Antibody variants against a DUF3489 domain-containing protein from Sphingomonadales

Target sequence: MTDQTEPTASILKSRQGPTKAFCVEKLLSRAKGASLAEIVETSGWQPHSARAFMTGLRKKGYELVRECRPSGETCWRIER

Starting antibody Fv, numbered sequentially along each chain: VH: QVQLQESGPGLVKPSETLSLTCTVSGFSISNYNWHWVRQAPGKGLEWLGVIQDGEDPFYNTPFTSRLTISVDTSKNQFSLKLSSVTAADTAVYYCARGLVSGKSHWGQGTLVTVSS VL: EIVLTQSPDFQSVTPKEKVTITCRASQSISSRLHWYQQKPDQSPKLLIKHASTLASGIPSRFSGSGSGTDFTLTINSLEAEDAATYYCQQFSGLPWTFGQGTKLEIK

Predicted complex (target, then binder):
Amino acid sequence: MTDQTEPTASILKSRQGPTKAFCVEKLLSRAKGASLAEIVETSGWQPHSARAFMTGLRKKGYELVRECRPSGETCWRIER
Amino acid sequence: QVQLQESGPGLVKPSETLSLTCTVSGFSISNYNWHWVRQAPGKGLEWLGVIQDGEDPFYNTPFTSRLTISVDTSKNQFSLKLSSVTAADTAVYYCARGLVSGKSHWGQGTLVTVSS
Amino acid sequence: EIVLTQSPDFQSVTPKEKVTITCRASQSISSRLHWYQQKPDQSPKLLIKHASTLASGIPSRFSGSGSGTDFTLTINSLEAEDAATYYCQQFSGLPWTFGQGTKLEIK
Repeated sequence: MTDQTEPTASILKSRQGPTKAFCVEKLLSRAKGASLAEIVETSGWQPHSARAFMTGLRKKGYELVRECRPSGETCWRIER
Repeated sequence: QVQLQESGPGLVKPSETLSLTCTVSGFSISNYNWHWVRQAPGKGLEWLGVIQDGEDPFYNTPFTSRLTISVDTSKNQFSLKLSSVTAADTAVYYCARGLVSGKSHWGQGTLVTVSS
Repeated sequence: EIVLTQSPDFQSVTPKEKVTITCRASQSISSRLHWYQQKPDQSPKLLIKHASTLASGIPSRFSGSGSGTDFTLTINSLEAEDAATYYCQQFSGLPWTFGQGTKLEIK
């Protein structure tokens, strides 16, 4: 229950946790990619913001592949 | 094995609409990004635009007012319409995949001539 | 828009010689660049992806290097079949763009 304590301000300003965008990009980089629900849960964004983020990735030279999981759920993954 | 094949009229009159279809086999069209690229005789390659099913297409700047790219999932095809054509639109038109990922597939190309 | 400028526009070359073609981007594109070969009446064929990775089925005499704004395609020992036009293509920012092309002919 004490793991939420951050380092004191005098120790570090250079260390930051990953951004929401970085976490979503990692999710999309998995072989199974990410569904919209997973992106929303990870980011806390609204669904339309998650879709806009994916549009932004495409504009920056990422190729997102849209696929269906065996469950029928739509997901996206970054094709490398 | 993936194949892309362009089809459509080879001759279009000035001021009319150039219309082409790319038929995709070996992949579901809904899964990937699909591009149109053209090449005027003796000239270089010119990227026209990209579409993924369910997303807004993106068009190259000179073409934003004249170009429409669309997908027909039931036929596993994507299409190009270019309105108000002139002789400057005479080119070989290619459909392609993999201009980002490098998993490259190109159609054979189809020549469209704009002439009276 | 990111402009790609190739050099030279044209080069007449002797078999077995080393050939170097350059592509310069108007702004940094990291390694987001592909090289294509196009022979007359054929579709472009991918040679090098992501600036330096040899595409499947491409002979090892082809290589690519560079990052940022300056990129090079090298053919270490030119074969007669390498007579073609070569294009660089960026995918760092939409719209995607191609270089103007470099035509290689065999002496």

Every structure and effect on binding described here is a prediction model's best guess, plausible but not measured.

What does V to K at position 100 of VH do to the starting design? The predicted effect is negative. V100 rests against target Y62 and E63, and with lysine the model cannot place the antibody reliably. A compact nonpolar group may suit this spot better than a long charged one, despite the nearby glutamate. The start remains the template, the best design so far, on which each trial is built.

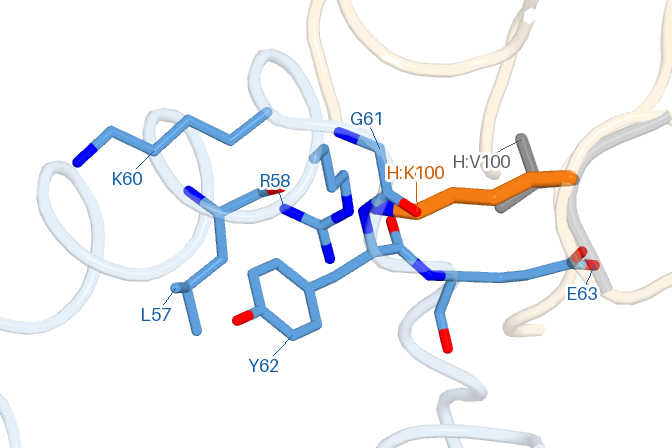
VH V to K at position 100 is overlaid on the template's pose near target Y62 and E63, with the old side chain gray, the new one orange and target residues blue. The close-ups each come from a single predicted structure, whose polar contacts are dashed; only those that persist from model to model count as bonds in the text.

How does the template respond to N to L at position 31 and K to Y at position 103 of VH, with W to H at position 96 of VL? Predicted binding is much weaker, and no dependable complex emerges. In the template, VH N31 hydrogen-bonds backbone to backbone with target R66, VH K103 forms a salt bridge with target E79, and VL W96 covers target G61. Tyrosine cannot keep the salt bridge, but any of the replacements could be responsible.

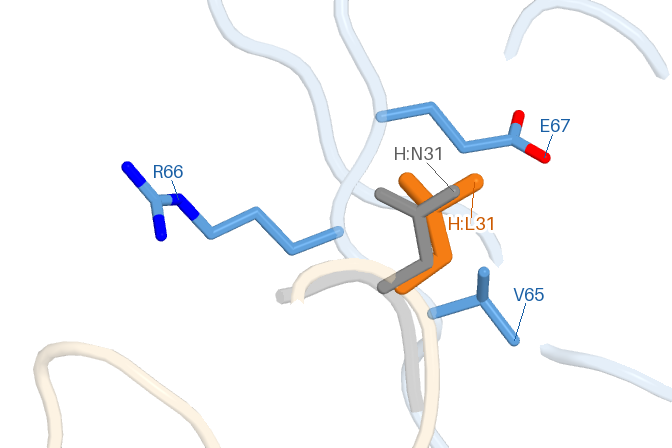
VH N to L at position 31 is overlaid on the template's pose beside target V65, R66 and E67.

What if VH takes N to Y at position 33 and K to Y at position 103, while VL takes W to Q at position 96? This is predicted to be deleterious, with an uncertain binding orientation. VH N33 only grazes target E63 and L64, so tyrosine might lack room. Removing the charge beside target E79 or the ring over target G61 could also matter.

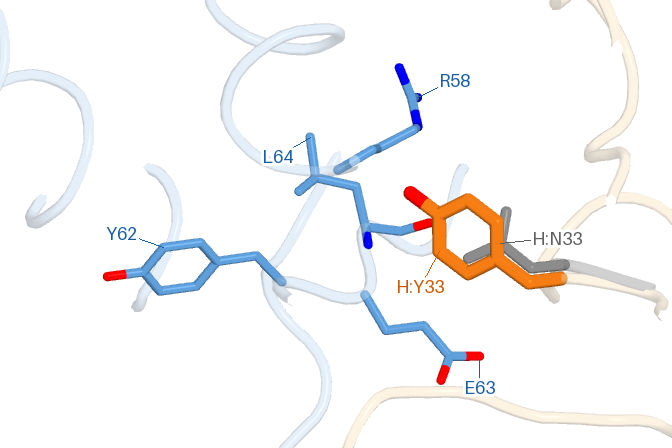
VH N to Y at position 33 appears on the template's pose with target E63 and L64.

And N to Y at position 33 with Q to E at position 52 in VH, plus S to E at position 92 in VL? The predicted loss is large, and the complex is unresolved. VH Q52 hydrogen-bonds to target R58 and the L64 backbone, while VL S92 skims target K59 through G61. Acids look attractive near these basic residues, but glutamate lacks the hydrogen-bond donor of glutamine, which may be needed here.

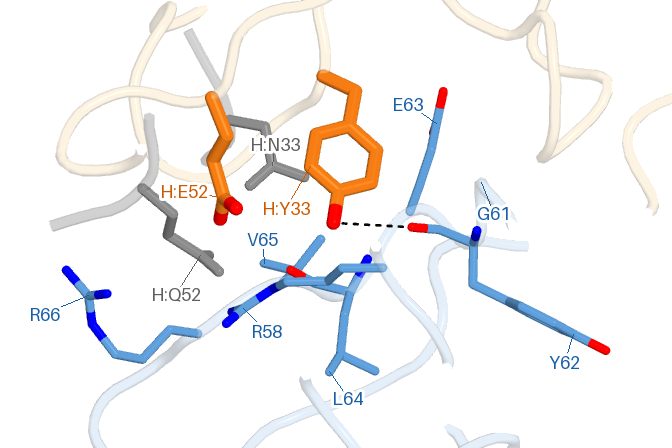
VH N to Y at position 33 and Q to E at position 52 are shown with target R58, E63 and L64.

What follows from R to F at position 97 of VH alone? The antibody is far less likely to bind, by the model, which finds no convincing placement. R97 forms a salt bridge with target E79, and phenylalanine offers no charge in return. The result suggests that this pairing matters, although the arginine may also support its own loop.

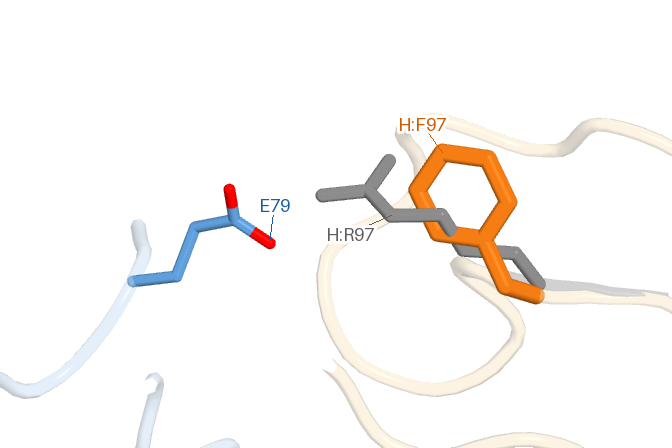
VH R to F at position 97 is laid onto the template's pose next to target E79.

How does D to V at position 53 of VH fare? It is predicted to be beneficial and becomes the template. The aspartate's salt bridge with target R66 gives way to a glancing contact. Elsewhere in VH, N31 adds a hydrogen bond to the target R66 backbone, R97 gains a salt bridge with target E63, and V100 reaches target G61. Giving up a charge pair may let the neighboring loops settle more favorably.

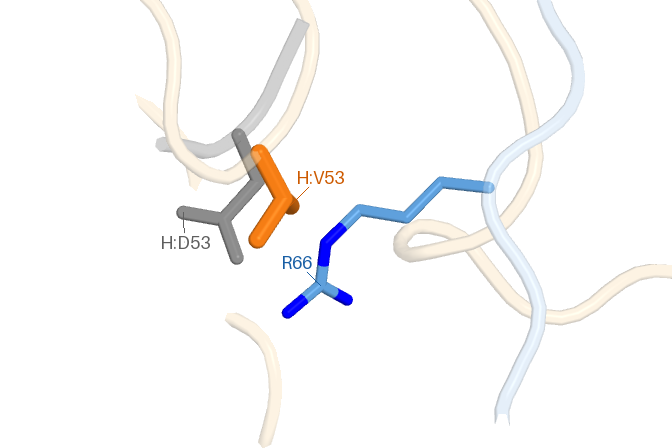
VH D to V at position 53 is shown beside target R66.

What comes of V to W at position 53 and E to Q at position 55 of VH, with R to Y at position 32 of VL? The predicted effect is strongly negative, and the new contacts cannot be assigned. VH E55 had paired with target R58, and VL R32 had hydrogen-bonded to the backbone of target K60 and G61. Disturbing these links, or crowding target R66 with tryptophan, could explain the result.

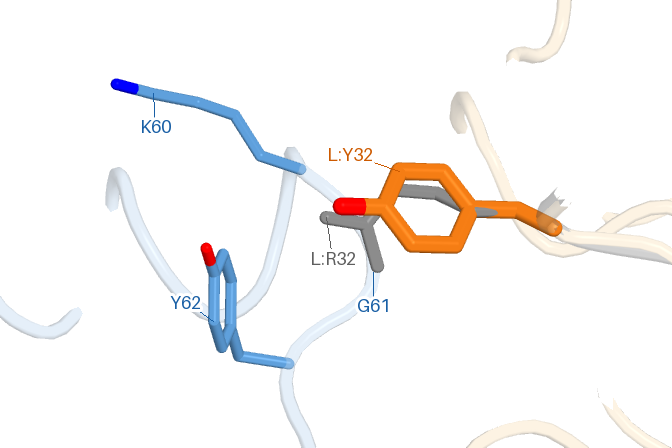
VL R to Y at position 32 is superimposed on the template's pose near target K60, G61 and Y62.

What about N to Y at position 31, Y to H at position 32 and E to I at position 55, all in VH? Predicted binding is far weaker, with no trustworthy arrangement of the partners. N31 and Y32 normally hold the target R66 backbone and V65, respectively, and isoleucine cannot reproduce the salt bridge from E55 to target R58. The separate costs are unknown.

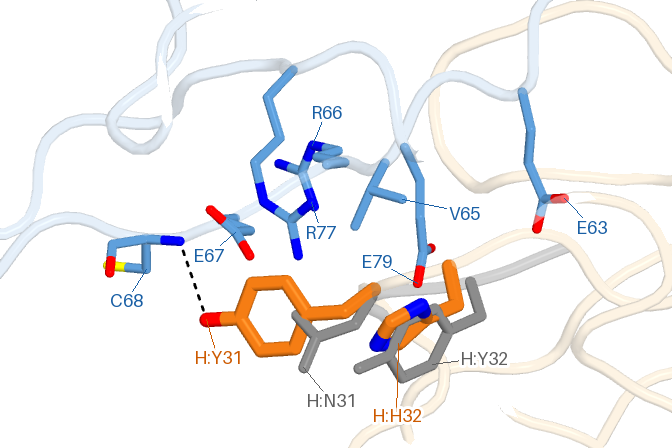
VH N to Y at position 31 and Y to H at position 32 appear with target V65, R66 and E67.

How does the model treat G to D at position 98 of VH, with F to N at position 91 and S to K at position 92 of VL? It predicts a large loss and cannot settle on a complex. VH G98 brushes target E63, and the VL residues lightly touch the region around target K60 and G61. Such faint contacts explain little, though placing like charges together may cause repulsion.

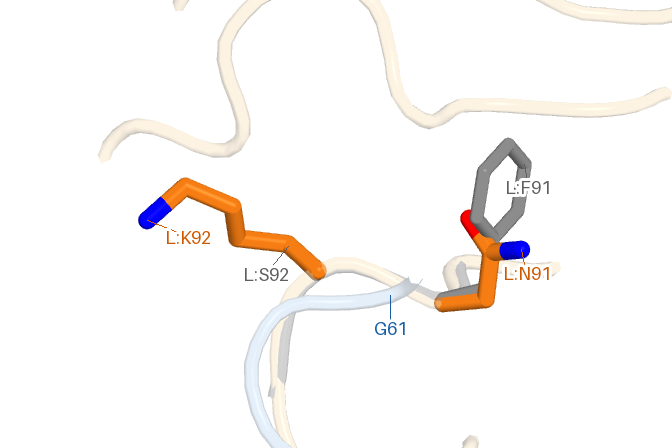
VL F to N at position 91 and S to K at position 92 are overlaid on the template's pose by target G61.

What happens with S to N at position 92, G to S at position 93 and W to R at position 96, all in VL? The predicted gain is large, and all three enter the template. W96 had only skirted target R58, K59 and G61 in the preceding template. R96 lies against target G61, hydrogen-bonds to its backbone and forms a salt bridge with target E63, while N92 and S93 remain marginal.

In VH, N33 now engages target E63 and the L64 backbone, and H35 hydrogen-bonds to E63. VH R97 gives up its bridge to target E63, and VH V100 leaves target G61 and Y62. The new arginine seems the likeliest contributor, but this trial does not isolate it.

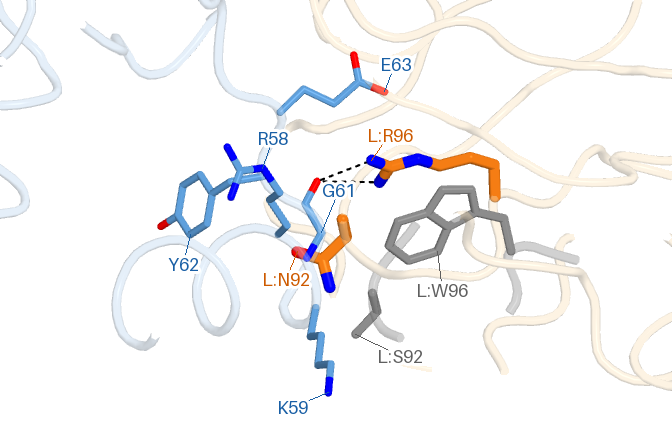
VL W to R at position 96 and S to N at position 92 are shown with target K59, G61 and E63.

What is the effect of S to D at position 30 of VL? It is predicted to be neutral, so the template keeps serine. Neither residue makes a lasting contact with the target, which probably explains why the added charge matters so little.

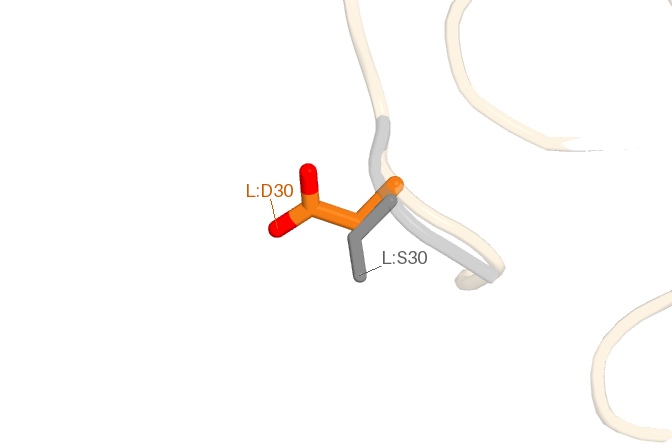
VL S to D at position 30 is shown, with no target residue close enough to draw.

How does S to L at position 101 of VH turn out? It is predicted to be strongly deleterious. Either side chain sits against target E79, but with leucine the salt bridge from VH R97 to E79 disappears. A new backbone hydrogen bond from VH S30 to target R66 apparently does not compensate. The larger nonpolar group may disturb the charge pair beside it.

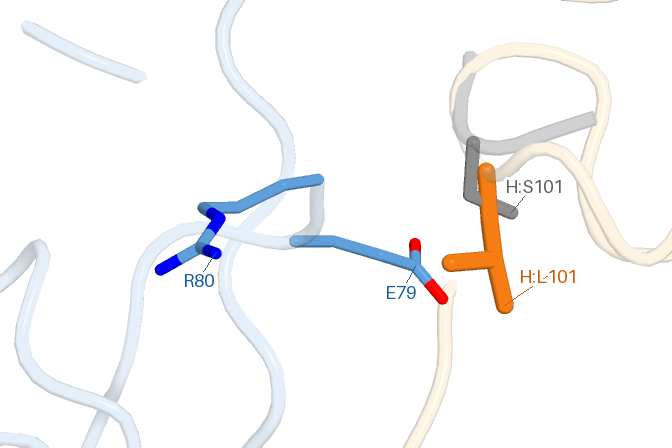
VH S to L at position 101 appears next to target E79 and R80.

What results from V to D at position 53, E to Q at position 55 and S to Q at position 101 of VH? Predicted binding is weaker. D53 recovers its salt bridge with target R66, and Q101 hydrogen-bonds to target E63 and E79 while leaning on E79 and R80. Q55 still touches target R58 but has no salt bridge. That loss may outweigh the additions, or aspartate may again be less suitable than valine at position 53.

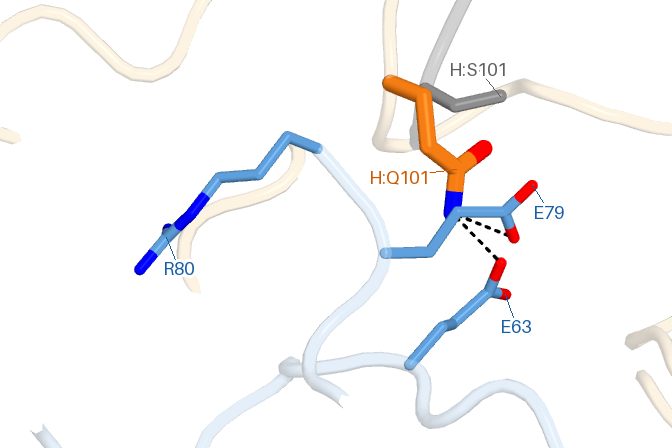
VH S to Q at position 101 is drawn with target E63, E79 and R80.

Where do Q to Y at position 52 and K to H at position 103 of VH, with H to Y at position 50 of VL, lead? They bring a large predicted loss. VH Y52 spreads over target R58, V65 and R66 and bonds to the R66 backbone, but the glutamine's hydrogen bonds to R58 and L64 are gone. VL Y50 trades a hydrogen bond to the target R80 backbone for packing, while VH H103 and N31 press closer to target E79 and R66, respectively. Extra packing may be a poor substitute for the original hydrogen bonds.

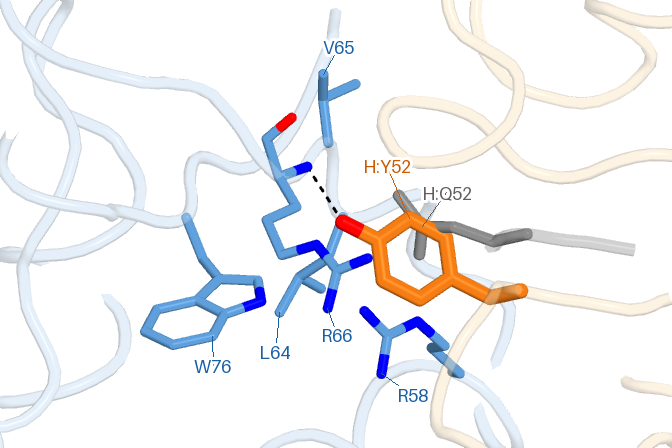
VH Q to Y at position 52 is shown among target R58, L64, V65 and R66.

What if VH takes S to W at position 30, and VL takes H to M at position 50 and R to N at position 96? The variant is less likely to bind, by the model. VH W30 turns a faint contact into a backbone hydrogen bond with target R66 and packing across R66, E67, C68 and T74. However, VL M50 and N96 no longer hold the target, and VL L94 slips off target G61. The VL losses plausibly outweigh the new VH contacts.

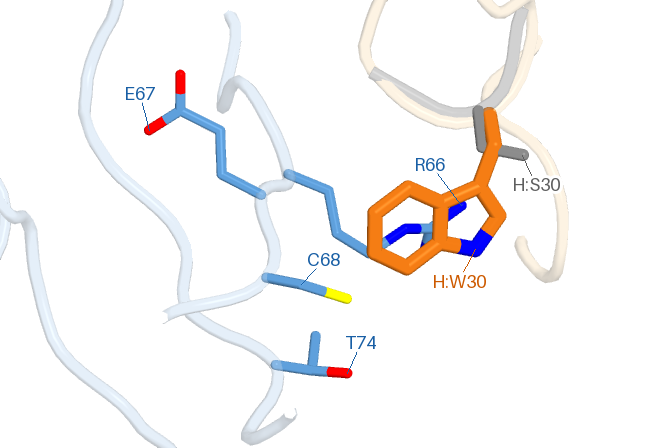
VH S to W at position 30 appears with target R66, E67, C68 and T74.

How do S to Y at position 30, N to R at position 33 and H to Y at position 35 of VH perform together? Their predicted effect is strongly negative, leaving the antibody's position in doubt. S30 is peripheral, but N33 and H35 fit against target E63, with N33 also bonding to the target L64 backbone. Larger residues may not fit there, even when one offers a complementary charge.

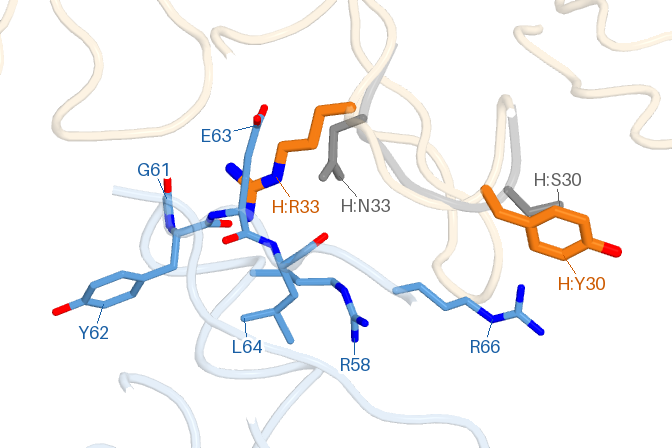
VH N to R at position 33 and S to Y at position 30 are overlaid on the template's pose near target E63, L64 and R66.

What does R to Y at position 96 of VL do on its own? Predicted binding is much weaker, and no reliable complex is found. R96 links the target G61 backbone with the E63 side chain, and tyrosine cannot supply the salt bridge. This isolated replacement supports an important role for the arginine.

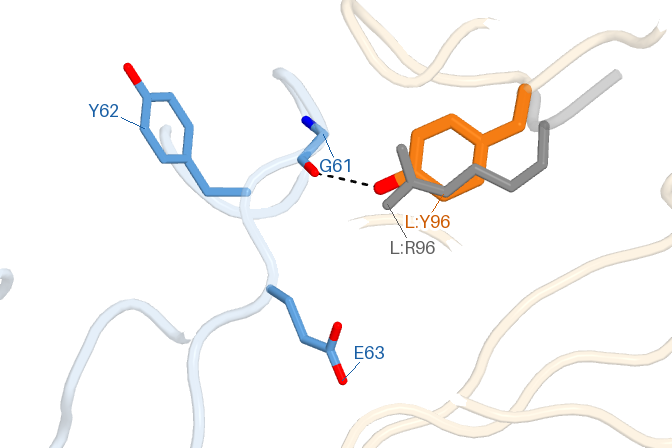
VL R to Y at position 96 is shown with target G61, Y62 and E63.

The best design overall carries D to V at position 53 of VH, along with S to N at position 92, G to S at position 93 and W to R at position 96 of VL. Its predicted binding is much stronger than that of the start, and its interface is modelled with confidence.

Its sequence is: VH: QVQLQESGPGLVKPSETLSLTCTVSGFSISNYNWHWVRQAPGKGLEWLGVIQVGEDPFYNTPFTSRLTISVDTSKNQFSLKLSSVTAADTAVYYCARGLVSGKSHWGQGTLVTVSS VL: EIVLTQSPDFQSVTPKEKVTITCRASQSISSRLHWYQQKPDQSPKLLIKHASTLASGIPSRFSGSGSGTDFTLTINSLEAEDAATYYCQQFNSLPRTFGQGTKLEIK

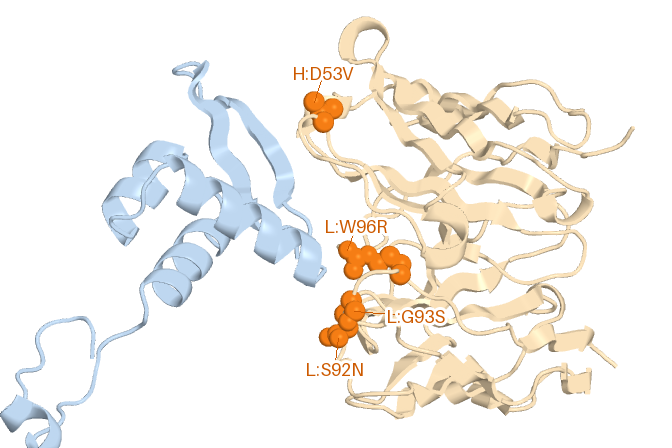
The whole final complex shows the target in pale blue and the antibody in pale orange, with side chains that differ from the start as orange spheres.

The predictions favor well-placed charge partners: VL R96 for target E63 and the G61 backbone, VH R97 for target E79, and VH E55 for target R58. The arginines are supported by single replacements, whereas E55 is changed only in combinations. Around them, the favored design uses modest polar residues, with VH N31, N33 and Q52 bonding to the target backbone at R66 and L64, VH H35 to target E63, and VL H50 to the target R80 backbone. Packing comes from VH Y32 on target V65, VH V100 on target E63, and VL L94 on target K59 and G61.

The model also prefers valine to aspartate at VH position 53, valine to lysine at VH position 100, and small, polar serine to leucine at VH position 101. It disfavors the aromatic replacements tried for either arginine and, less certainly, bulky residues at VH positions 33, 35 and 52. Variants that add contact surface while giving up established salt bridges or hydrogen bonds tend to be predicted weaker, although VH position 53 shows that not every salt bridge is worth keeping.